# Interface edits in an antibody Fv modelled against Arabidopsis SD3-1

A tryptophan on a β-strand was the most distinctive residue of the site, which also took in other aromatic side chains, a short helical stretch and a proline-containing loop. The target was the G-type lectin S-receptor-like serine/threonine-protein kinase SD3-1 (SD31) of Arabidopsis thaliana. Every structure and every statement about binding here came from computational prediction, not from measurement.

Target sequence: EIQLGSKLVVGENTLWVSNNGDFALGFFNPPGLLNRFSIGIWFNSNSIPYDQRKVVWVAGAGVVVSDNSSYFELTRNGELVLFDSLLGVPVWNSKTNRFSVSSALLRDDGNLVLLKDREEIVWQSFG

Starting Fv: VH: QVQLQESGPGLVKPSQTLSLTCSFSGFSLSSRGYYVGWIRQPSGKGLEWLAHIYYSGSTSYNPSLKSRLTISKDTSKNQVSLKITSVTAADTAVYFCARVRYDWFRGYYGMDVWGQGTLVTVSS VL: DIQMTQSTSSLSASVGDRVTITCRASQSISNYLSWYQQKPGKAVKLLIYDASNLETGVPSRFSGSGSGTDYTLTISSLQQEDFATYFCQQYDNYPLTFGQGTKLEIK

The two are predicted to dock like this:
Amino acid sequence: EIQLGSKLVVGENTLWVSNNGDFALGFFNPPGLLNRFSIGIWFNSNSIPYDQRKVVWVAGAGVVVSDNSSYFELTRNGELVLFDSLLGVPVWNSKTNRFSVSSALLRDDGNLVLLKDREEIVWQSFG
Amino acid sequence: QVQLQESGPGLVKPSQTLSLTCSFSGFSLSSRGYYVGWIRQPSGKGLEWLAHIYYSGSTSYNPSLKSRLTISKDTSKNQVSLKITSVTAADTAVYFCARVRYDWFRGYYGMDVWGQGTLVTVSS
Amino acid sequence: DIQMTQSTSSLSASVGDRVTITCRASQSISNYLSWYQQKPGKAVKLLIYDASNLETGVPSRFSGSGSGTDYTLTISSLQQEDFATYFCQQYDNYPLTFGQGTKLEIK
């Protein structure tokens, strides 16, 4: 359900959410860091404050970006890219630019997957 | 109304351990959005950050004080404590505690409420 | 460590003056800067966070600006109650550090 060109930006507080709402993917500030942000997937319950929700995955084993409108994008080439706008470089990518990715989906089990032809899993966060 | 109040011994002898308590009301460390920090100010000098403790129990310390510091909390009593071991005259200062704002999405954004401070003098 | 420098330690001004207090960081701090007011016998007061955001309850005559390494606090029309010491503080990285302070005195 996540289309090519979709983007999350630090500070906009937008999320990619699974169809049943049980999991969310977004930027968060890891405890103990001041102005650094990770992309994570967490169990998404309206009855639990965000800082108490369990994080089940972080991009790049916890690499971080600055605020400065840093972003996480599913590029039109089918790559997930975490870009640090202060440094002007990507700090992590899925390396899927040749996998013919058509879309991404955050599944109801919390697994982020990249799809070919909207069906075939060609990359996954739990893999 | 959010309030923080420091309490301490007033006078401590060199080489002893200085113990400070921050008692607060109007918010809790059992919920998100806040943590508590300690700052000191020697007479006629600037402010020096010492430590803070998160609602989770995680801690951050000023490395210049090289593990002489211990910060802890008692969530049921709305208290945060700071210990400084092996004190010298250089530890003479007014000690403040302050509430720190934290948000899952934006992080740290200010020490929004401070106590009045408590003077600690290290003297023989 | 990120050093915060307030080059002016003391500043004299009259009620009604426009006052500017400066703060320089030893490296870019990406607007992660707050301004505080300290008066004798009173609790320290947060004025500005994130370089330019006015704290709730702070009079609109206070404003913050700047970017990168250079930041300013401006008081547009000085009032009698504004005579105090003003500190900047960065929160870009640990350890948290403060400027040395600028004491604003009545002329």

Numbering runs sequentially along each chain and follows no antibody scheme. Binder residues carry the prefix VH or VL, and unprefixed residues belong to the target.

In the starting model, VH W104 of CDR-H3 lay against F28, W42, Y50, D51 and V55, and its backbone paired with that of N29. Its neighbour VH F105 met N13, W42 and Y50, while VL reached L34, N35 and D67. Each candidate was made from, and compared with, the best design so far, called the parent.

## Candidate 1: VH S60Y, VH Y109S and VH G110S

The edits replaced VH S60 in CDR-H2 and VH Y109 and VH G110 in CDR-H3, none of which had a steady target contact. The candidate matched the parent in silico and was not kept. VH Y60 reached G32 and VH Y102 gained contact with P31, while the new serines stayed unengaged. The added packing brought no evident net benefit.

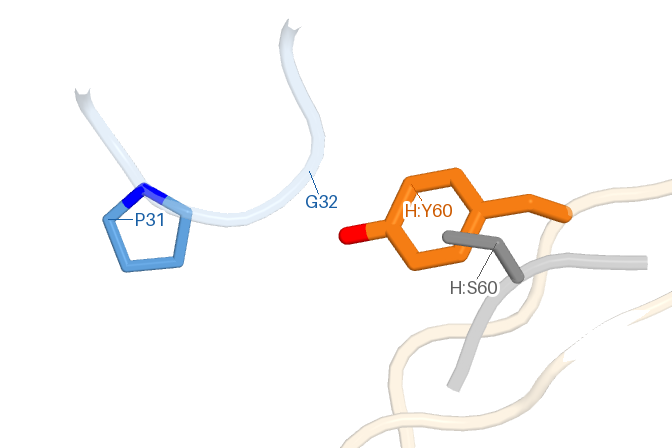
VH S60Y is shown near target P31 and G32, with the old side chain in gray, the new one in orange and target residues in blue. Dashes in these pictures mark polar contacts in a single prediction; only those that persist from model to model count as bonds in the text.

## Candidate 2: VH V113I and VL D92N

VH V113 in CDR-H3 had no regular partner on the target, whereas VL D92 in CDR-L3 hydrogen-bonded to N35. The modelled interaction was about as strong after both edits, so the parent stayed. VL N92 bonded to N35 through side chain and backbone, VH Y55 bonded to Q52, and VL Y94 met G32 and L33. VL Y32 lost its hold on D67, which may have offset these gains.

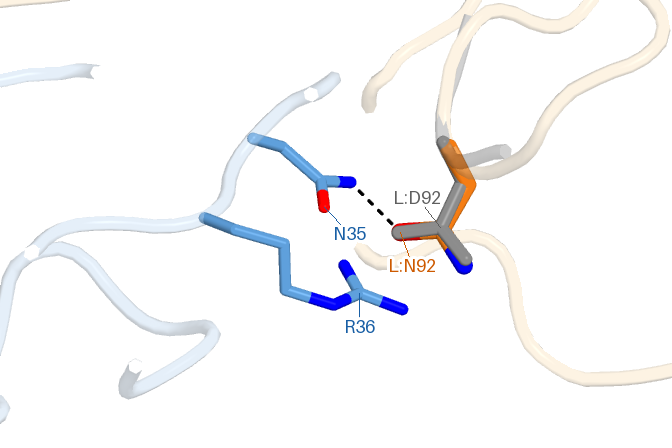
VL D92N is shown with target N35 and R36.

## Candidate 3: VL D92N

Here the only edit was the exchange of acid for amide at VL D92, the hydrogen-bond partner of N35. It was predicted to impair binding, and the parent was retained. The pose shifted, and VL N92 bonded to R36 instead. Although new contacts formed elsewhere, VH W104 lost V55, and VH Y55 and VH Y102 lost their bonds to the backbones of D51 and N29, respectively. The cost probably lay in this wider rearrangement.

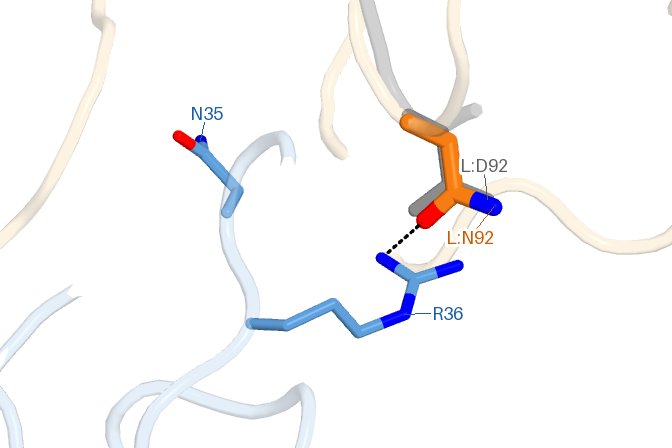
Target N35 and R36 are drawn beside the single edit VL D92N.

## Candidate 4: VH G110A and VL S30G

One edit added a methyl group at VH G110, which did not engage the target. The other removed the side chain of VL S30 in CDR-L1, which grazed N68. Predicted binding was essentially unchanged, and neither edit was adopted. The new residues made no lasting contact and VH Y55 ceased to rest on D51, suggesting that the contacts given up mattered little.

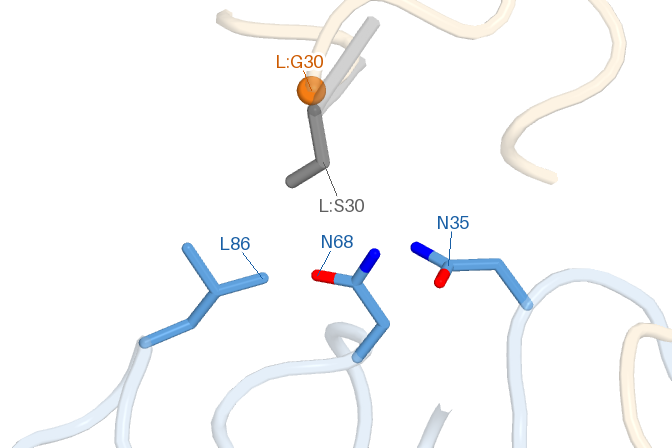
VL S30G is shown with target N35, N68 and L86.

## Candidate 5: VH S58I and VL D92N

Isoleucine replaced VH S58, a CDR-H2 residue with no steady contact, and asparagine again replaced VL D92, which bonded to N35. This candidate outperformed the parent in silico and took its place. VH I58 and VH Y102 both settled against P31, and the backbone of VL N92 bonded to R36.

Only VH S58I separated this design from candidate 3, so it accounted for the advantage in that background. A branched aliphatic side chain plausibly suited the nonpolar proline ring better than a short hydroxyl group did.

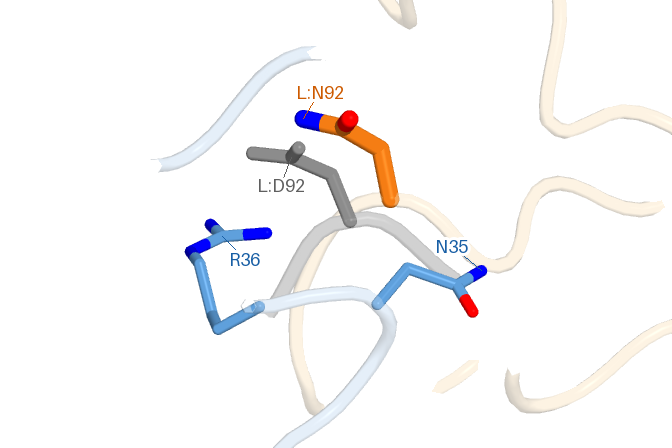
The VL D92N edit of this candidate is shown beside target N35 and R36.

## Candidate 6: VH S31T, VH I58Y and VL N92D

In the new parent, VH S31 of CDR-H1 was unengaged, VH I58 lay on P31, and the VL N92 backbone bonded to R36. Together the edits were predicted to destabilize the complex, and they were discarded. VH Y58 covered P31 and G32, and VL D92 added a salt bridge to R36. However, VH Y54 and VH Y102 left P31, and VH Y35 lost its bond to the G32 backbone. The larger ring may have displaced its neighbours from this loop, although no edit was tested alone.

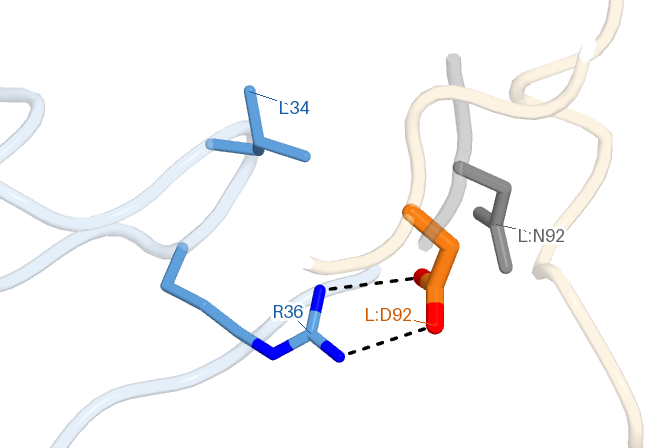
VL N92D is shown with target L34 and R36.

## Candidate 7: VH S31Y, VH Y35W, VH Y102S, VH F105S and VL Y32L

Apart from VH S31, all the replaced residues touched the target. VH Y35 bonded to the G32 backbone, and VH Y102 bonded to the N29 backbone while lying against N29 and P31. VH F105 met N13, W42 and Y50, and VL Y32 rested on N35.

The modelled interaction became far weaker, leaving the parent in place. No reliable pose emerged, so new contacts could not be assigned. Shrinking the CDR-H3 rings to serines was a plausible cause, but their effect could not be separated from that of the other edits.

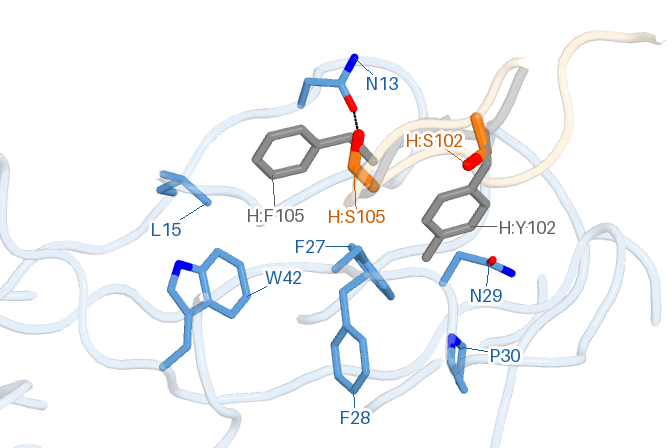
VH F105S and VH Y102S are shown with target residues including N13, L15, N29 and W42.

## Candidate 8: VH S31T, VH H52Y, VH S56A, VH Y109T and VH G110A

These edits spanned all three VH CDRs, at positions lacking persistent target contacts. The set was predicted to improve binding and was carried forward whole. VH T31 only brushed Q52, VH Y52 lightly met G32 and L34, and the rest remained unengaged. Elsewhere, VH R106 formed a salt bridge with D67 and VL Y94 bonded to the G32 backbone. The benefit may therefore have been indirect, arising from how the loops sat, and no single edit could be credited.

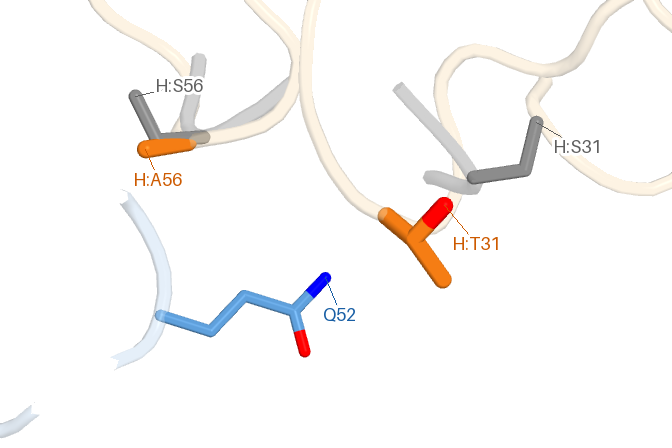
VH S31T and VH S56A are shown with target Q52, the old binder being superposed on the new pose.

## Candidate 9: VH Y55N, VH Y102I and VL Y32Q

Three tyrosines were replaced. VH Y55 had no steady contact in this parent, VH Y102 bonded to the N29 backbone and lay against N29, P31 and D51, and VL Y32 met N35 and hydrogen-bonded to D67. The candidate underperformed in silico by a wide margin and was dropped.

VH N55 and VH I102 made no regular contact, and VL Q32 kept only N35. The salt bridge from VH R106 to D67 also disappeared. Neither isoleucine nor glutamine combines a flat ring with a distal hydroxyl, which probably contributed to the loss.

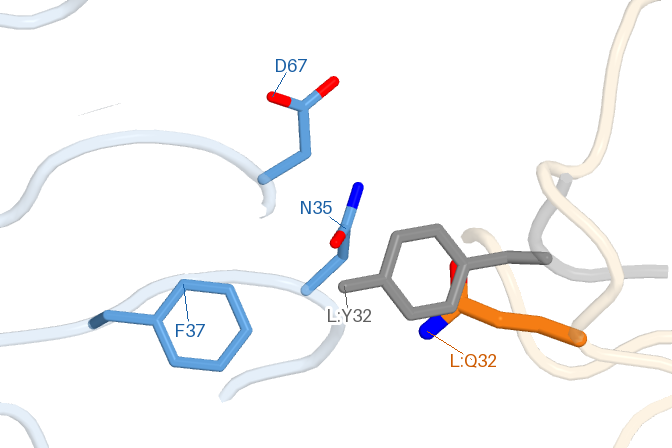
VL Y32Q is shown with target N35, F37 and D67.

## Candidate 10: VH R32H, VH Y54M, VH Y55R, VL Y32W and VL Y94V

Before editing, VH R32 lay on D51, VH Y54 lay on P31, and VH Y55 was free. VL Y32 engaged N35 and D67, while VL Y94 touched L34 and bonded to the G32 backbone. The combination was predicted to destabilize the complex greatly, so the parent stood.

VH R55 gained a salt bridge to D51 and a bond to Q52, VH H32 met P49, and VH M54 kept P31. VL W32 spread over N35, F37 and N68 and bonded to the S66 backbone, but no longer held D67. VL V94 retained only L34, and VH Y35 also lost its bond to G32. The new contacts apparently could not compensate for the lost tyrosine hydrogen bonds.

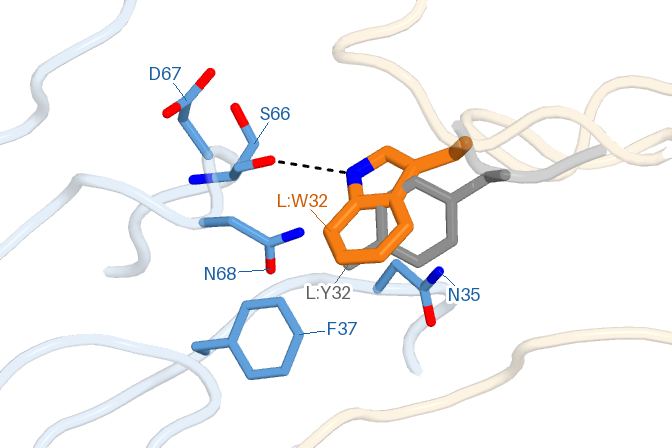
VL Y32W is shown with target N35, F37, S66, D67 and N68.

## Candidate 11: VH L29F, VH R32S, VH Y52H, VH A56S and VH T109E

Among the replaced residues, VH R32 rested on D51 and VH Y52 skimmed G32 and L34, while the others had no steady contact. VH Y52H and VH A56S restored starting residues. The modelled interaction grew slightly stronger, and this candidate became the parent.

VH S32 made only glancing contact with D51 and Q52, and the other new residues were unengaged, so the contacts did not explain the small gain. The reversions did suggest that the CDR-H2 edits of candidate 8 were dispensable in this setting.

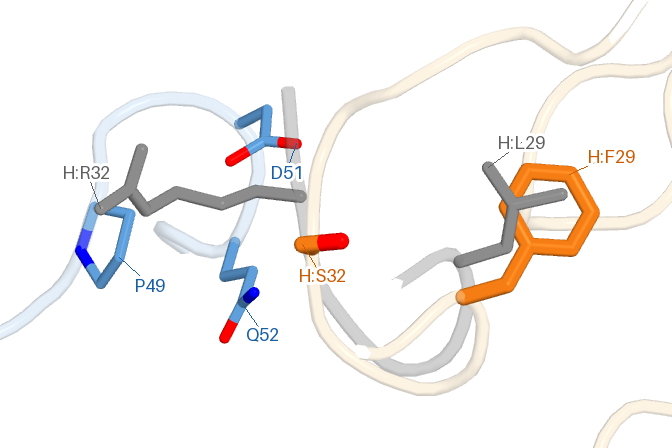
VH R32S and VH L29F are shown with target P49, D51 and Q52.

## Candidate 12: VH S60N

Asparagine replaced VH S60, which lay just within reach of G32. The edit was predicted neither to improve nor to impair binding and was not retained. VH N60 hydrogen-bonded to the G32 backbone, perhaps gaining little because such a bond replaces one to water. As with the tyrosine in candidate 1, closer contact from this position brought no clear advantage.

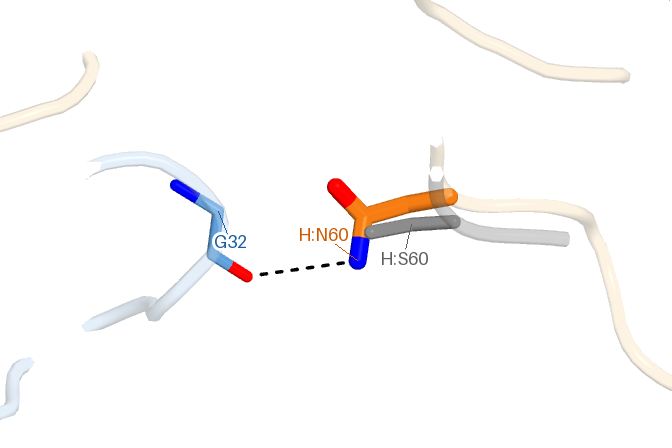
VH S60N is shown with target G32.

## Candidate 13: VH W104V and VL N92Q

Valine replaced VH W104, whose side chain lay among F28, W42, Y50, D51 and V55, and glutamine replaced VL N92, which by now bonded to and rested on N35. The pair was predicted to impair binding severely and was rejected. VH V104 preserved the backbone pairing with N29 but otherwise reached only Y50, and VL Q92 held N35 through its backbone alone. Valine was probably too small for the largely hydrophobic surface that the indole had covered, although the VL edit may have contributed.

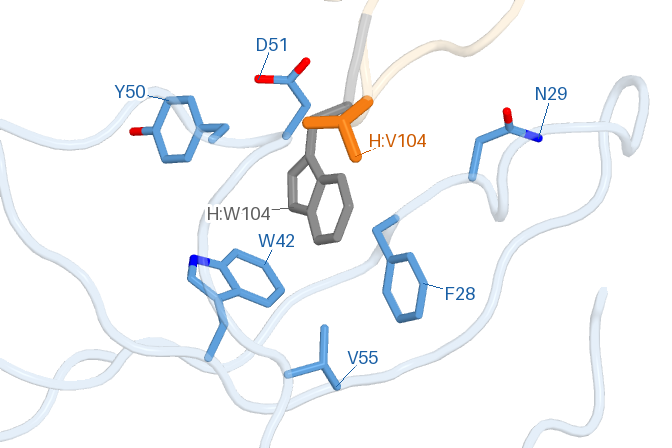
VH W104V is shown with target F28, N29, W42, Y50, D51 and V55.

## Candidate 14: VH G107K and VL Y94W

VH G107 in CDR-H3 had only a faint contact with N29, whereas VL Y94 lay against G32 and L34 and bonded to the G32 backbone. With both enlarged, the candidate markedly underperformed in silico, and the parent remained.

VH K107 met F37 and formed a salt bridge with D67. VL W94 kept L34 and the hydrogen bond but no longer lay against G32. Elsewhere, VH Y54 switched its bond from D51 to G32, VH Y35 lost G32, and VH F105 lost N13. Added bulk or reduced backbone freedom may have disturbed the fit, but the two edits were not separated.

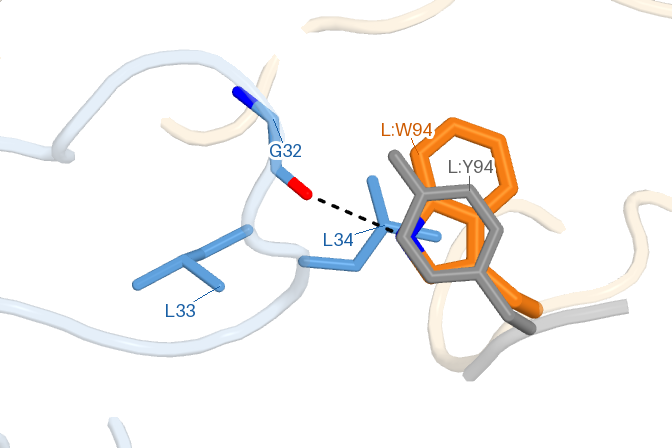
VL Y94W is shown with target G32, L33 and L34.

## The resulting design and the preferences of the site

Candidate 11 was the best design overall. It far outperformed the starting Fv in silico, and its interface was predicted with confidence. It carried VH L29F, VH S31T, VH R32S, VH S58I, VH Y109E, VH G110A and VL D92N.

Final Fv: VH: QVQLQESGPGLVKPSQTLSLTCSFSGFSFSTSGYYVGWIRQPSGKGLEWLAHIYYSGITSYNPSLKSRLTISKDTSKNQVSLKITSVTAADTAVYFCARVRYDWFRGYEAMDVWGQGTLVTVSS VL: DIQMTQSTSSLSASVGDRVTITCRASQSISNYLSWYQQKPGKAVKLLIYDASNLETGVPSRFSGSGSGTDYTLTISSLQQEDFATYFCQQYNNYPLTFGQGTKLEIK

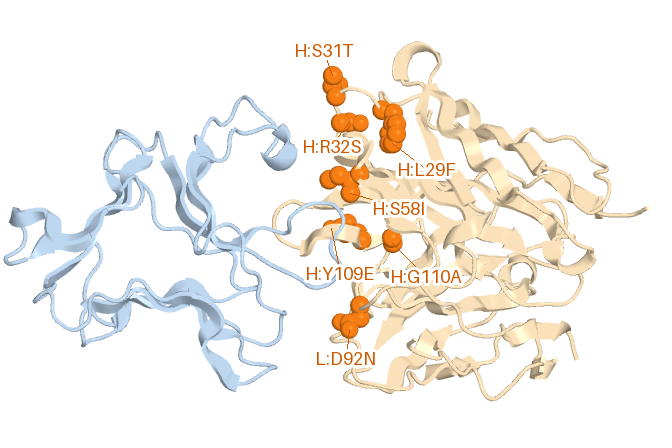
The whole final complex is shown with the target in pale blue, the binder in pale orange and side chains that differ from the start as orange spheres.

The predictions favored a core of large aromatic side chains, with VH W104 and VH F105 against W42 and Y50, and VH Y102 along N29 and P31. On the loop from P31 to L34, they favored aliphatic VH I58 and aromatic VH Y54 on the proline, VH Y108 on L34, and hydrogen bonds from VH Y35 and VL Y94 to the G32 backbone. In the preferred model, the acidic D67 was met by the hydroxyl of VL Y32 and the positive charge of VH R106, and N35 by the amide of VL N92, whose value depended on context.

The predictions disfavored every candidate that replaced the contacting aromatics, whether with smaller residues or with tryptophan, although these edits always came in groups. New salt bridges did not rescue designs that lost established contacts around P31 and G32. Predicted gains came instead from keeping the aromatic core and adjusting the positions around it.